# Mutations in a helical minibinder against a Lactobacillaceae MerR-type protein

Target, an HTH merR-type domain-containing protein: MTYAIQALAQLAGLSTRTLRYYDQIGLLVAHRNPLNGYREYDAQAVDRLQRIRYWQAFGFTLSEIRALLAQTPAQQDAALRHQRDQLRQEQERLTRLLTSLDRTLAAHQGGDSMTDTEKFAAFKQDQVAANDRQYGAEARQRYGNAAVTSSQQKFAQLSAADYQAMQAVEADLLTQLTQVTQTQDLTSPAAKRVFQLHRQWLCFTWNNYTPAQHRGLAQLYLADDRFQDYYRQRTGQEAAGRTLAAIIDQFTPA

Starting binder, 85 residues: SEERKEQLEFIKMAMGAVTRNVKATLGLLKKEGDITLQEAVDFLYDIFESIVKQFSDVEDIEDDEDLMDIVDEFLDEFIEFFESD

Predicted complex (target, then binder):
């Protein structure tokens, strides 16, 4: 029996977006129907999805699950035992926290008063682990994406002409960058045009451009081989990413 | 139709331009440890939905197989770039 993506999503209680993402990252790869190219999932894929969902329920991340699926049953059992021990530690923490809460409620009704030491004991033991695990993830999901939210709002305002200009500016940027990468003349008019085009291209989506942010991006280009590979592929020039970073450095104040 | 064909070509161009532009912003956030791959993909997908809503009559992008093929192509490109493991 094979399932189309919509049918499997309904069966598993997932969105089709989630199943597409799983396919795209290699976690649950769909078979493609040779007649129409649509995603299909066989019984083996259904069993794999059930395993993914089961391990998610135990608190494994998708990255951990992807690694685990490639491991031996013995290695998987060891990971499950480790996760069980972590869940047991959290259970003990929650139990201590509930005990402290019950004593606080009793004190409010005229029961025994907690000492200052007792008031903070449970929180001191668990504060770092609990705060880091929950607050960090929740903050990123809800509050830590200010730059992402700002960029998303800017994209919502772009017209058809803006999209056409964005593509044209990028094409001109890559043409000029190819030339400067070949000459290595960072003071030339072509180098200044590369800087201006790159700034213009960023400003389609950056609300509050600063030279400091632009220099930060240049540092990222030097530090991250993926951006160097990107500009190499787009220009055919091995040094294009480094050249762009050097141009940005040349034309932004320190 | 001819109108549909032009519409898809423009949407494809717009999605491509956005995918390439967004890499800068998300690269900075990833360097600072502020975003996961899944969050970045969800961000890009949401922009693609906005483009489709703005430049087509399609209300649900997932009901349009041509649009989802375009989306999948750009998301695959983005994932390959942004995180290979």
């Amino acid at each position: 029996m094979t399932y189309a993506i919509q049918a499997l999503a309904q069966l598993a209680g997932l969105s089709t977006r989630t199943l597409r993402y799983y396919d795209q990252i290699g976690l649950l790869v769909a078979h493609r129907n040779p007649l129409n190219g649509y995603r299909e999932y066989d019984a083996q894929a259904v069993d794999r999805l059930q395993r993914i969902r089961y391990w998610q329920a135990f608190g494994f991340t998708l990255s951990e699950i992807r690694a685990l699926l490639a491991q031996t049953p013995a290695q998987q059992d060891a990971a499950l035992r480790h996760q069980r021990d972590q869940l047991r530690q959290e259970q003990e923490r929650l139990t201590r926290l509930l005990t402290s809460l019950d004593r606080t409620l009793a004190a409010h009704q005229g029961g025994d008063s907690m000492t200052d030491t007792e008031k903070f004991a449970a929180f001191k033991q668990d504060q770092v682990a609990a705060n880091d695990r929950q607050y960090g993830a929740e903050a990123r999901q809800r509050y830590g994406n200010a730059a992402v939210t700002s960029s998303q709002q800017k994209f919502a305002q772009l017209s058809a002409a803006d999209y056409q200009a964005m593509q044209a500016v990028e094409a001109d940027l890559l043409t000029q960058l190819t030339q400067v990468t070949q000459t290595q003349d960072l003071t030339s008019p072509a180098a200044k045009r590369v800087f201006q085009l790159h700034r213009q291209w960023l400003c389609f989506t950056w609300n509050n451009y600063t030279p400091a942010q632009h220099r930060g991006l240049a540092q990222l280009y030097l530090a991250d081989d993926r951006f160097q590979d990107y500009y190499r592929q787009r220009t055919g020039q091995e040094a294009a990413g480094r050249t762009l970073a050097a141009i940005i450095d040349q034309f932004t104040p320190a | 139709s001819e109108e549909r064909k032009e519409q898809l070509e423009f949407i494809k161009m717009a999605m491509g331009a956005v995918t390439r532009n967004v890499k800068a912003t998300l690269g900075l956030l990833k360097k600072e440890g502020d975003i996961t791959l899944q969050e970045a993909v969800d961000f890009l997908y949401d922009i693609f939905e906005s483009i489709v809503k703005q430049f087509s009559d399609v209300e649900d992008i997932e009901d349009d197989e041509d649009l989802m093929d375009i989306v999948d192509e750009f998301l695959d490109e983005f994932i390959e770039f942004f995180e290979s493991d």

Helix 1 of the binder lay along a largely hydrophobic target surface that included Phe155, Tyr163, Trp206 and Leu217. Helix 2 shared Phe155 and Tyr163 and also reached target Arg17 and Tyr21, while helix 3 met target Gln24, Arg39 and Arg226.

All structures and outcomes here came from prediction, and no affinity was measured. Each design was compared with the parent sequence, the best one found up to that point.

## Asp72 to Tyr

Mutating Asp72 to Tyr in helix 3 gave a poorer predicted binder. The aspartate had formed a salt bridge with target Arg39 and a hydrogen bond with Gln24, whereas tyrosine only rested against Gln24. Binder Gln38 also lost its hold on target Tyr21. A neutral ring was probably a poor substitute for a carboxylate beside these arginines.

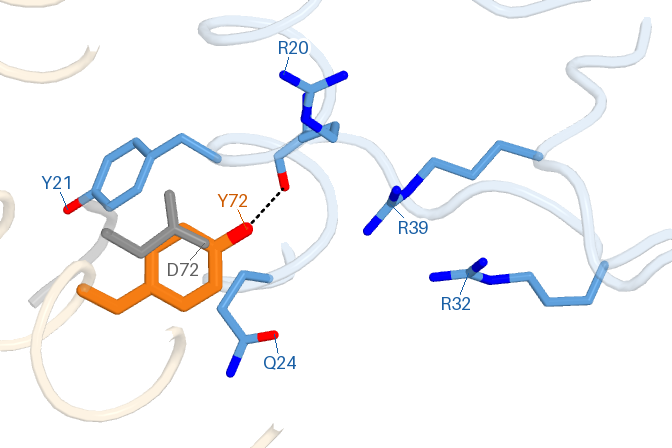
Asp72 to Tyr, with the old side chain in gray, the new one in orange, and target residues including Gln24, Arg32 and Arg39 in blue. Throughout, dashed lines are the polar contacts of just the one model drawn; the text counts only contacts that most of the models share.

## Leu28 to Glu

With Leu28 to Glu in helix 1, the design was far less likely to bind, by the model. Leucine had nestled among target Trp206, Leu217 and Leu220, and the mutant could not be placed reliably. The likely cause was the cost of burying a charge in this hydrophobic pocket.

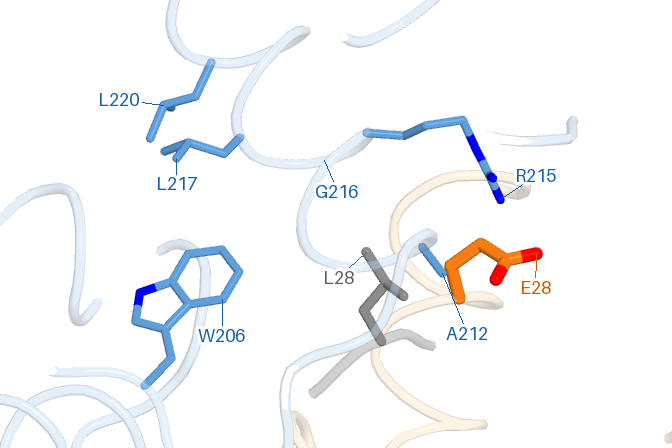
Leu28 to Glu beside target Trp206, Leu217 and Leu220.

## Arg20 to Ile and Glu39 to Asp

Together, Arg20 to Ile in helix 1 and Glu39 to Asp in helix 2 were predicted to diminish binding sharply. Binder Arg20 had formed a salt bridge with target Glu170, while Glu39 only grazed target Arg140 and Gln141. No dependable binding mode emerged. Losing the bridge was a plausible cause, but neither mutation was tested alone.

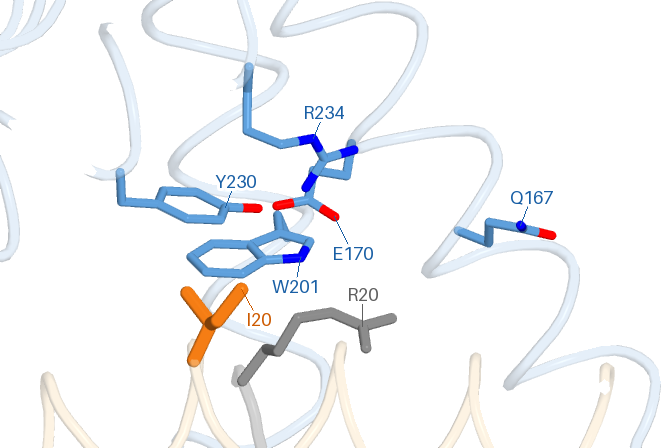
Arg20 to Ile near target Gln167, Glu170 and Arg234.

## Ile47 to Tyr

Ile47 to Tyr in helix 2 was predicted to destabilize the complex severely. Isoleucine had sat against target Phe155, and with tyrosine the binder's position became uncertain. The larger, hydroxyl-bearing ring may not have fitted this nonpolar space.

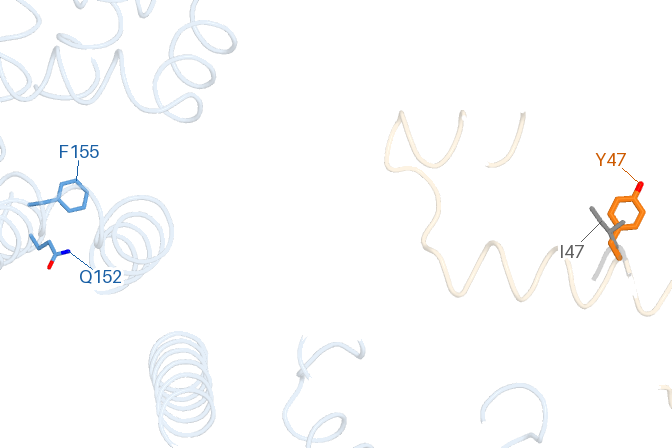
Ile47 to Tyr with target Gln152 and Phe155.

## Lys30 to Pro and Glu49 to His

Combining Lys30 to Pro in helix 1 with Glu49 to His in helix 2 left predicted binding about the same, and neither was kept. Proline removed a positive charge near target Arg226, while histidine gave up a salt bridge with target Arg17. Elsewhere, binder Glu32 paired with target Arg140, but binder Thr25 lost its hydrogen bond to target Trp206. Gains and losses may have cancelled.

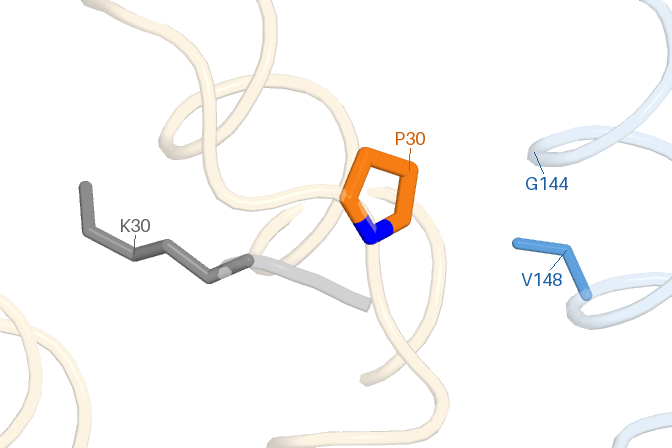
Lys30 to Pro near target Gly144 and Val148, with the old binder superimposed on the new pose.

## Phe43 to Pro

After the mutation of Phe43 to Pro, the modelled interface deteriorated. The ring had covered target Val148, Ser151 and Gln152, and proline no longer reached Ser151. Proline also lacks the amide hydrogen that helices rely on and may have strained helix 2. A new salt bridge from binder Asp72 to target Arg32 did not make up the difference.

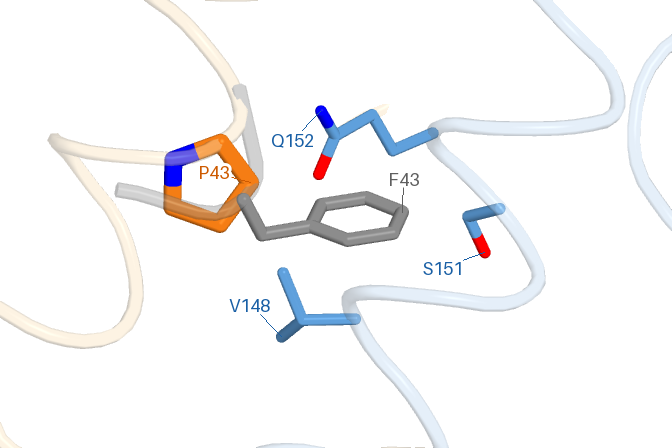
Phe43 to Pro against target Val148, Ser151 and Gln152.

## Ala14 to Tyr

Ala14 to Tyr in helix 1 produced a much poorer predicted binder. The alanine methyl group had lain against target Tyr163, and the mutant had no well-defined placement. There was probably too little room for another aromatic ring.

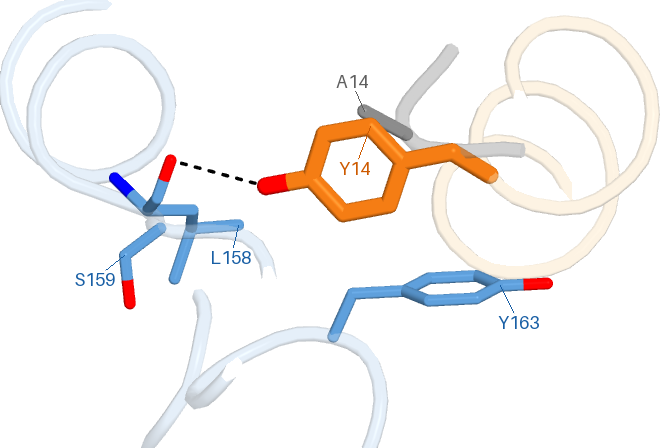
Ala14 to Tyr beside target Leu158, Ser159 and Tyr163.

## Leu29 to Phe and Tyr45 to Phe

A design carrying Leu29 to Phe in helix 1 and Tyr45 to Phe in helix 2 was about as likely to bind, by the model, and was not retained. Position 29 still touched target Ala147, and position 45 still lay against target Arg17, suggesting that the tyrosine hydroxyl mattered little. Some helix 1 contacts, including that with target Trp206, disappeared at no evident net cost.

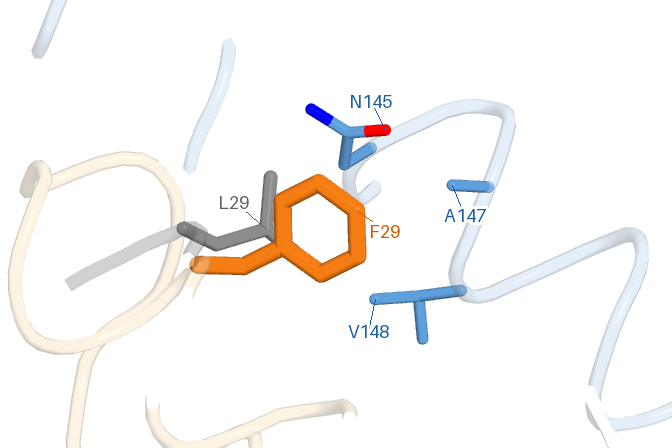
Leu29 to Phe near target Asn145, Ala147 and Val148.

## Lys31 to Leu

Lys31 to Leu in helix 1 made no appreciable difference to the modelled interface, so lysine stayed. Both side chains leaned on target Leu220, and the aliphatic stem of lysine apparently served as well as leucine.

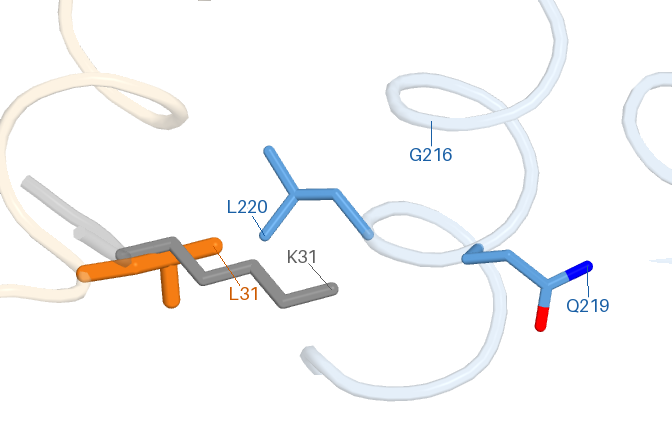
Lys31 to Leu with target Gly216, Gln219 and Leu220.

## Val22 to Ser

Val22 to Ser in helix 1 was predicted to boost binding and entered the parent sequence. Valine had pressed against target Phe155, which serine only brushed, and binder Lys23 gained contact with target Phe227. The smaller, unbranched residue may have let the helix settle more favorably.

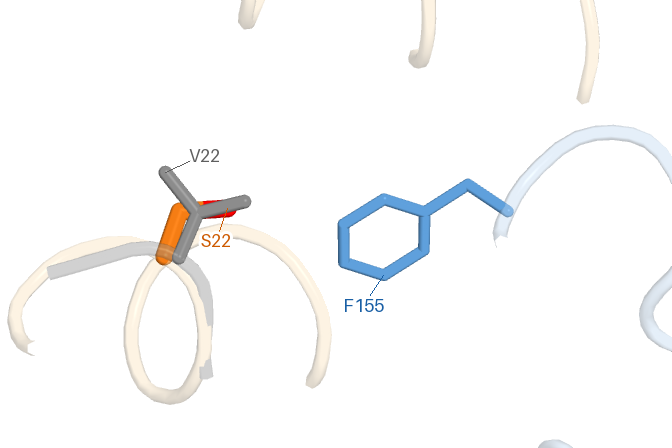
Val22 to Ser beside target Phe155.

## Val18 to Ala and Asp46 to Leu

When Val18 to Ala in helix 1 and Asp46 to Leu in helix 2 were added, the modelled interface improved, and both were carried forward. Alanine kept valine's contact with target Phe155 but not with Tyr163. Leucine gave up the salt bridge to target Arg17 and hardly met the target, while binder Phe55 gained contact with target Ser159. Less crowding near Phe155 might explain the gain, although the mutations were not separated.

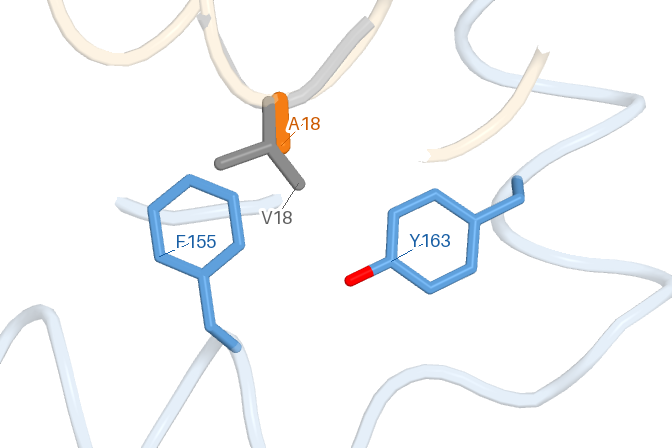
Val18 to Ala beside target Phe155 and Tyr163.

## Leu46 to Asp and Ile79 to Phe

Reverting Leu46 to Asp alongside Ile79 to Phe in helix 3 gave a comparable predicted binder, and the parent sequence stood. Asp46 regained its salt bridge with target Arg17. Phe79 kept contact with target Ile25 and exchanged Gln24 for Tyr21, while binder Asp72 lost its hydrogen bond to Gln24. Either the bridge added little or the changes in helix 3 offset it.

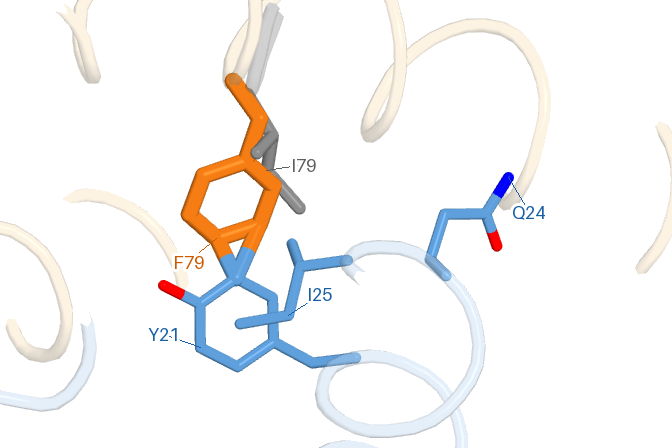
Ile79 to Phe among target Tyr21, Gln24 and Ile25.

## Phe82 to Met

Phe82 to Met in helix 3 was predicted to diminish binding greatly. Its backbone hydrogen bond to target Arg226 persisted. Binder Lys23 lost contact with target Phe227, and binder Asp42 gained a salt bridge with target Arg17. These contacts did not explain so large an effect, though the ring may have supported the binder's own fold.

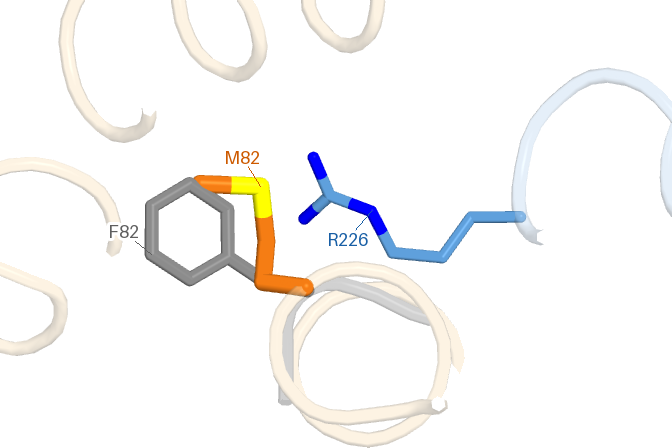
Phe82 to Met next to target Arg226.

## Ala14 to Ile and Phe82 to Leu

Pairing Ala14 to Ile with Phe82 to Leu made the design much less likely to bind, by the model. Ala14 had touched target Tyr163 and the Phe82 backbone had bonded to target Arg226, but the mutant yielded no trustworthy complex. Added bulk at 14 and loss of the ring at 82 each echoed an earlier unfavorable mutation, so either could have been responsible.

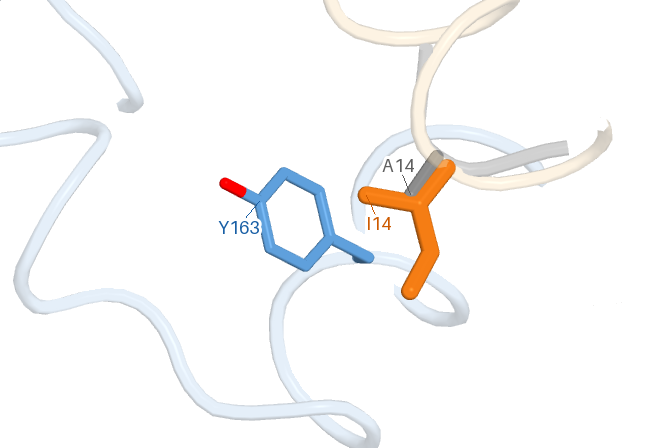
Ala14 to Ile against target Tyr163.

## Arg20 to Glu and Ser22 to Trp

With Arg20 to Glu and Ser22 to Trp in helix 1, the modelled interface deteriorated markedly. In the parent sequence, binder Arg20 bonded with target Gln167 and Glu170, and Ser22 by then rested on target Phe155. The mutant's contacts could not be assigned reliably. Glutamate may have repelled Glu170, tryptophan may have collided with Phe155, or both.

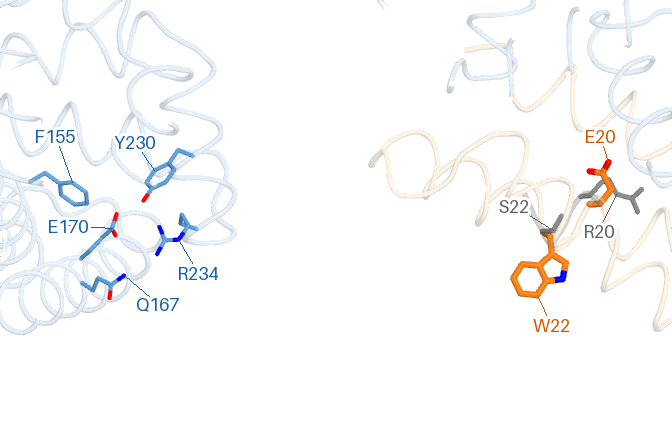
Arg20 to Glu and Ser22 to Trp with target Phe155, Gln167 and Glu170.

## Asp34 to Ser

Asp34 to Ser, in the loop after helix 1, was essentially neutral for predicted binding and was not adopted. Aspartate had only skimmed target Arg140 and Gly144, and serine was similarly marginal at Arg140, consistent with a peripheral position.

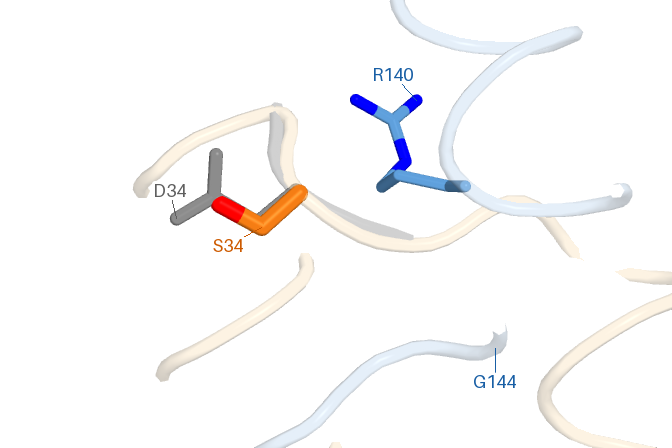
Asp34 to Ser near target Arg140 and Gly144.

## Leu28 to Arg and Glu49 to Pro

Leu28 to Arg with Glu49 to Pro was predicted to destabilize the complex strongly. Leu28 had occupied the target pocket of Trp206, Leu217 and Leu220, and Glu49 had paired with target Arg17. No convincing arrangement was found for the mutant. As with glutamate, a charge probably suited that pocket poorly, although proline could also have disrupted helix 2.

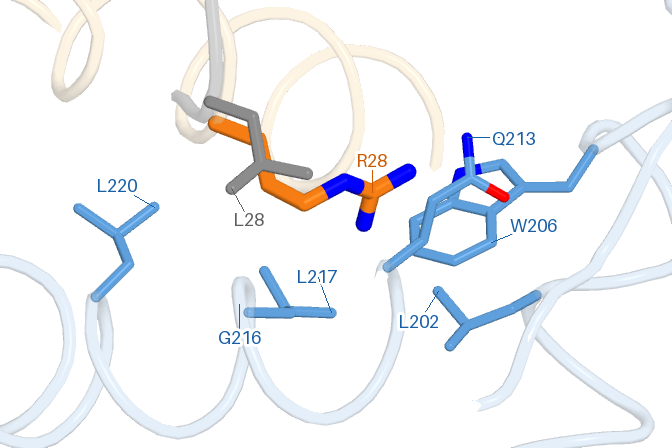
Leu28 to Arg near target Trp206, Leu217 and Leu220, with the variant superimposed on the earlier design's pose.

## The final design

Best sequence overall: SEERKEQLEFIKMAMGAATRNSKATLGLLKKEGDITLQEAVDFLYLIFESIVKQFSDVEDIEDDEDLMDIVDEFLDEFIEFFESD

This design carried Val18 to Ala, Val22 to Ser and Asp46 to Leu. It was a far better predicted binder than the starting sequence, and its interface was modelled with confidence.

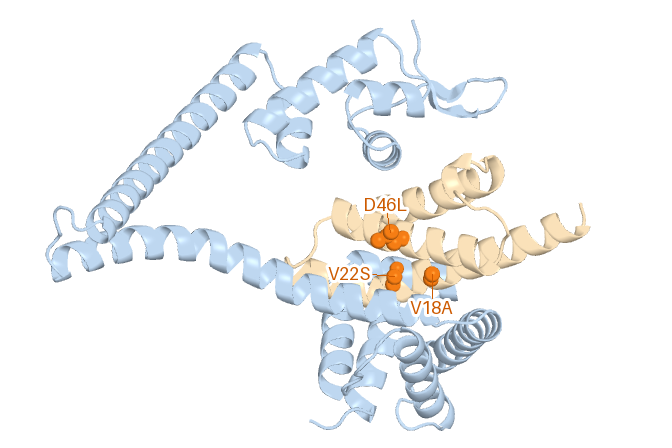
The final complex, with the target in pale blue, the binder in pale orange and the mutated side chains as orange spheres.

## What the predictions favored

Along binder helix 1, the predictions favored small side chains facing target Phe155 and Tyr163: Ala14, Ser22 and, less certainly because it arrived with Leu46, Ala18. They favored aliphatic residues at Leu28, in the target's Trp206 pocket, and at Ile47, against Phe155. Phenylalanine was preferred to the alternatives tried at binder positions 43 and 82.

Among charged residues, the predictions supported an acid at binder position 72, facing the target's arginines, and probably arginine at 20, opposite target Glu170. The salt bridges to target Arg17 appeared more expendable, and binder positions 29, 31, 34 and 45 tolerated the mutations tried. The changes to avoid, by the model, were added bulk at 14, 47 and probably 22, charge at 28, proline at 43, and loss of the carboxylate at 72 or the ring at 82.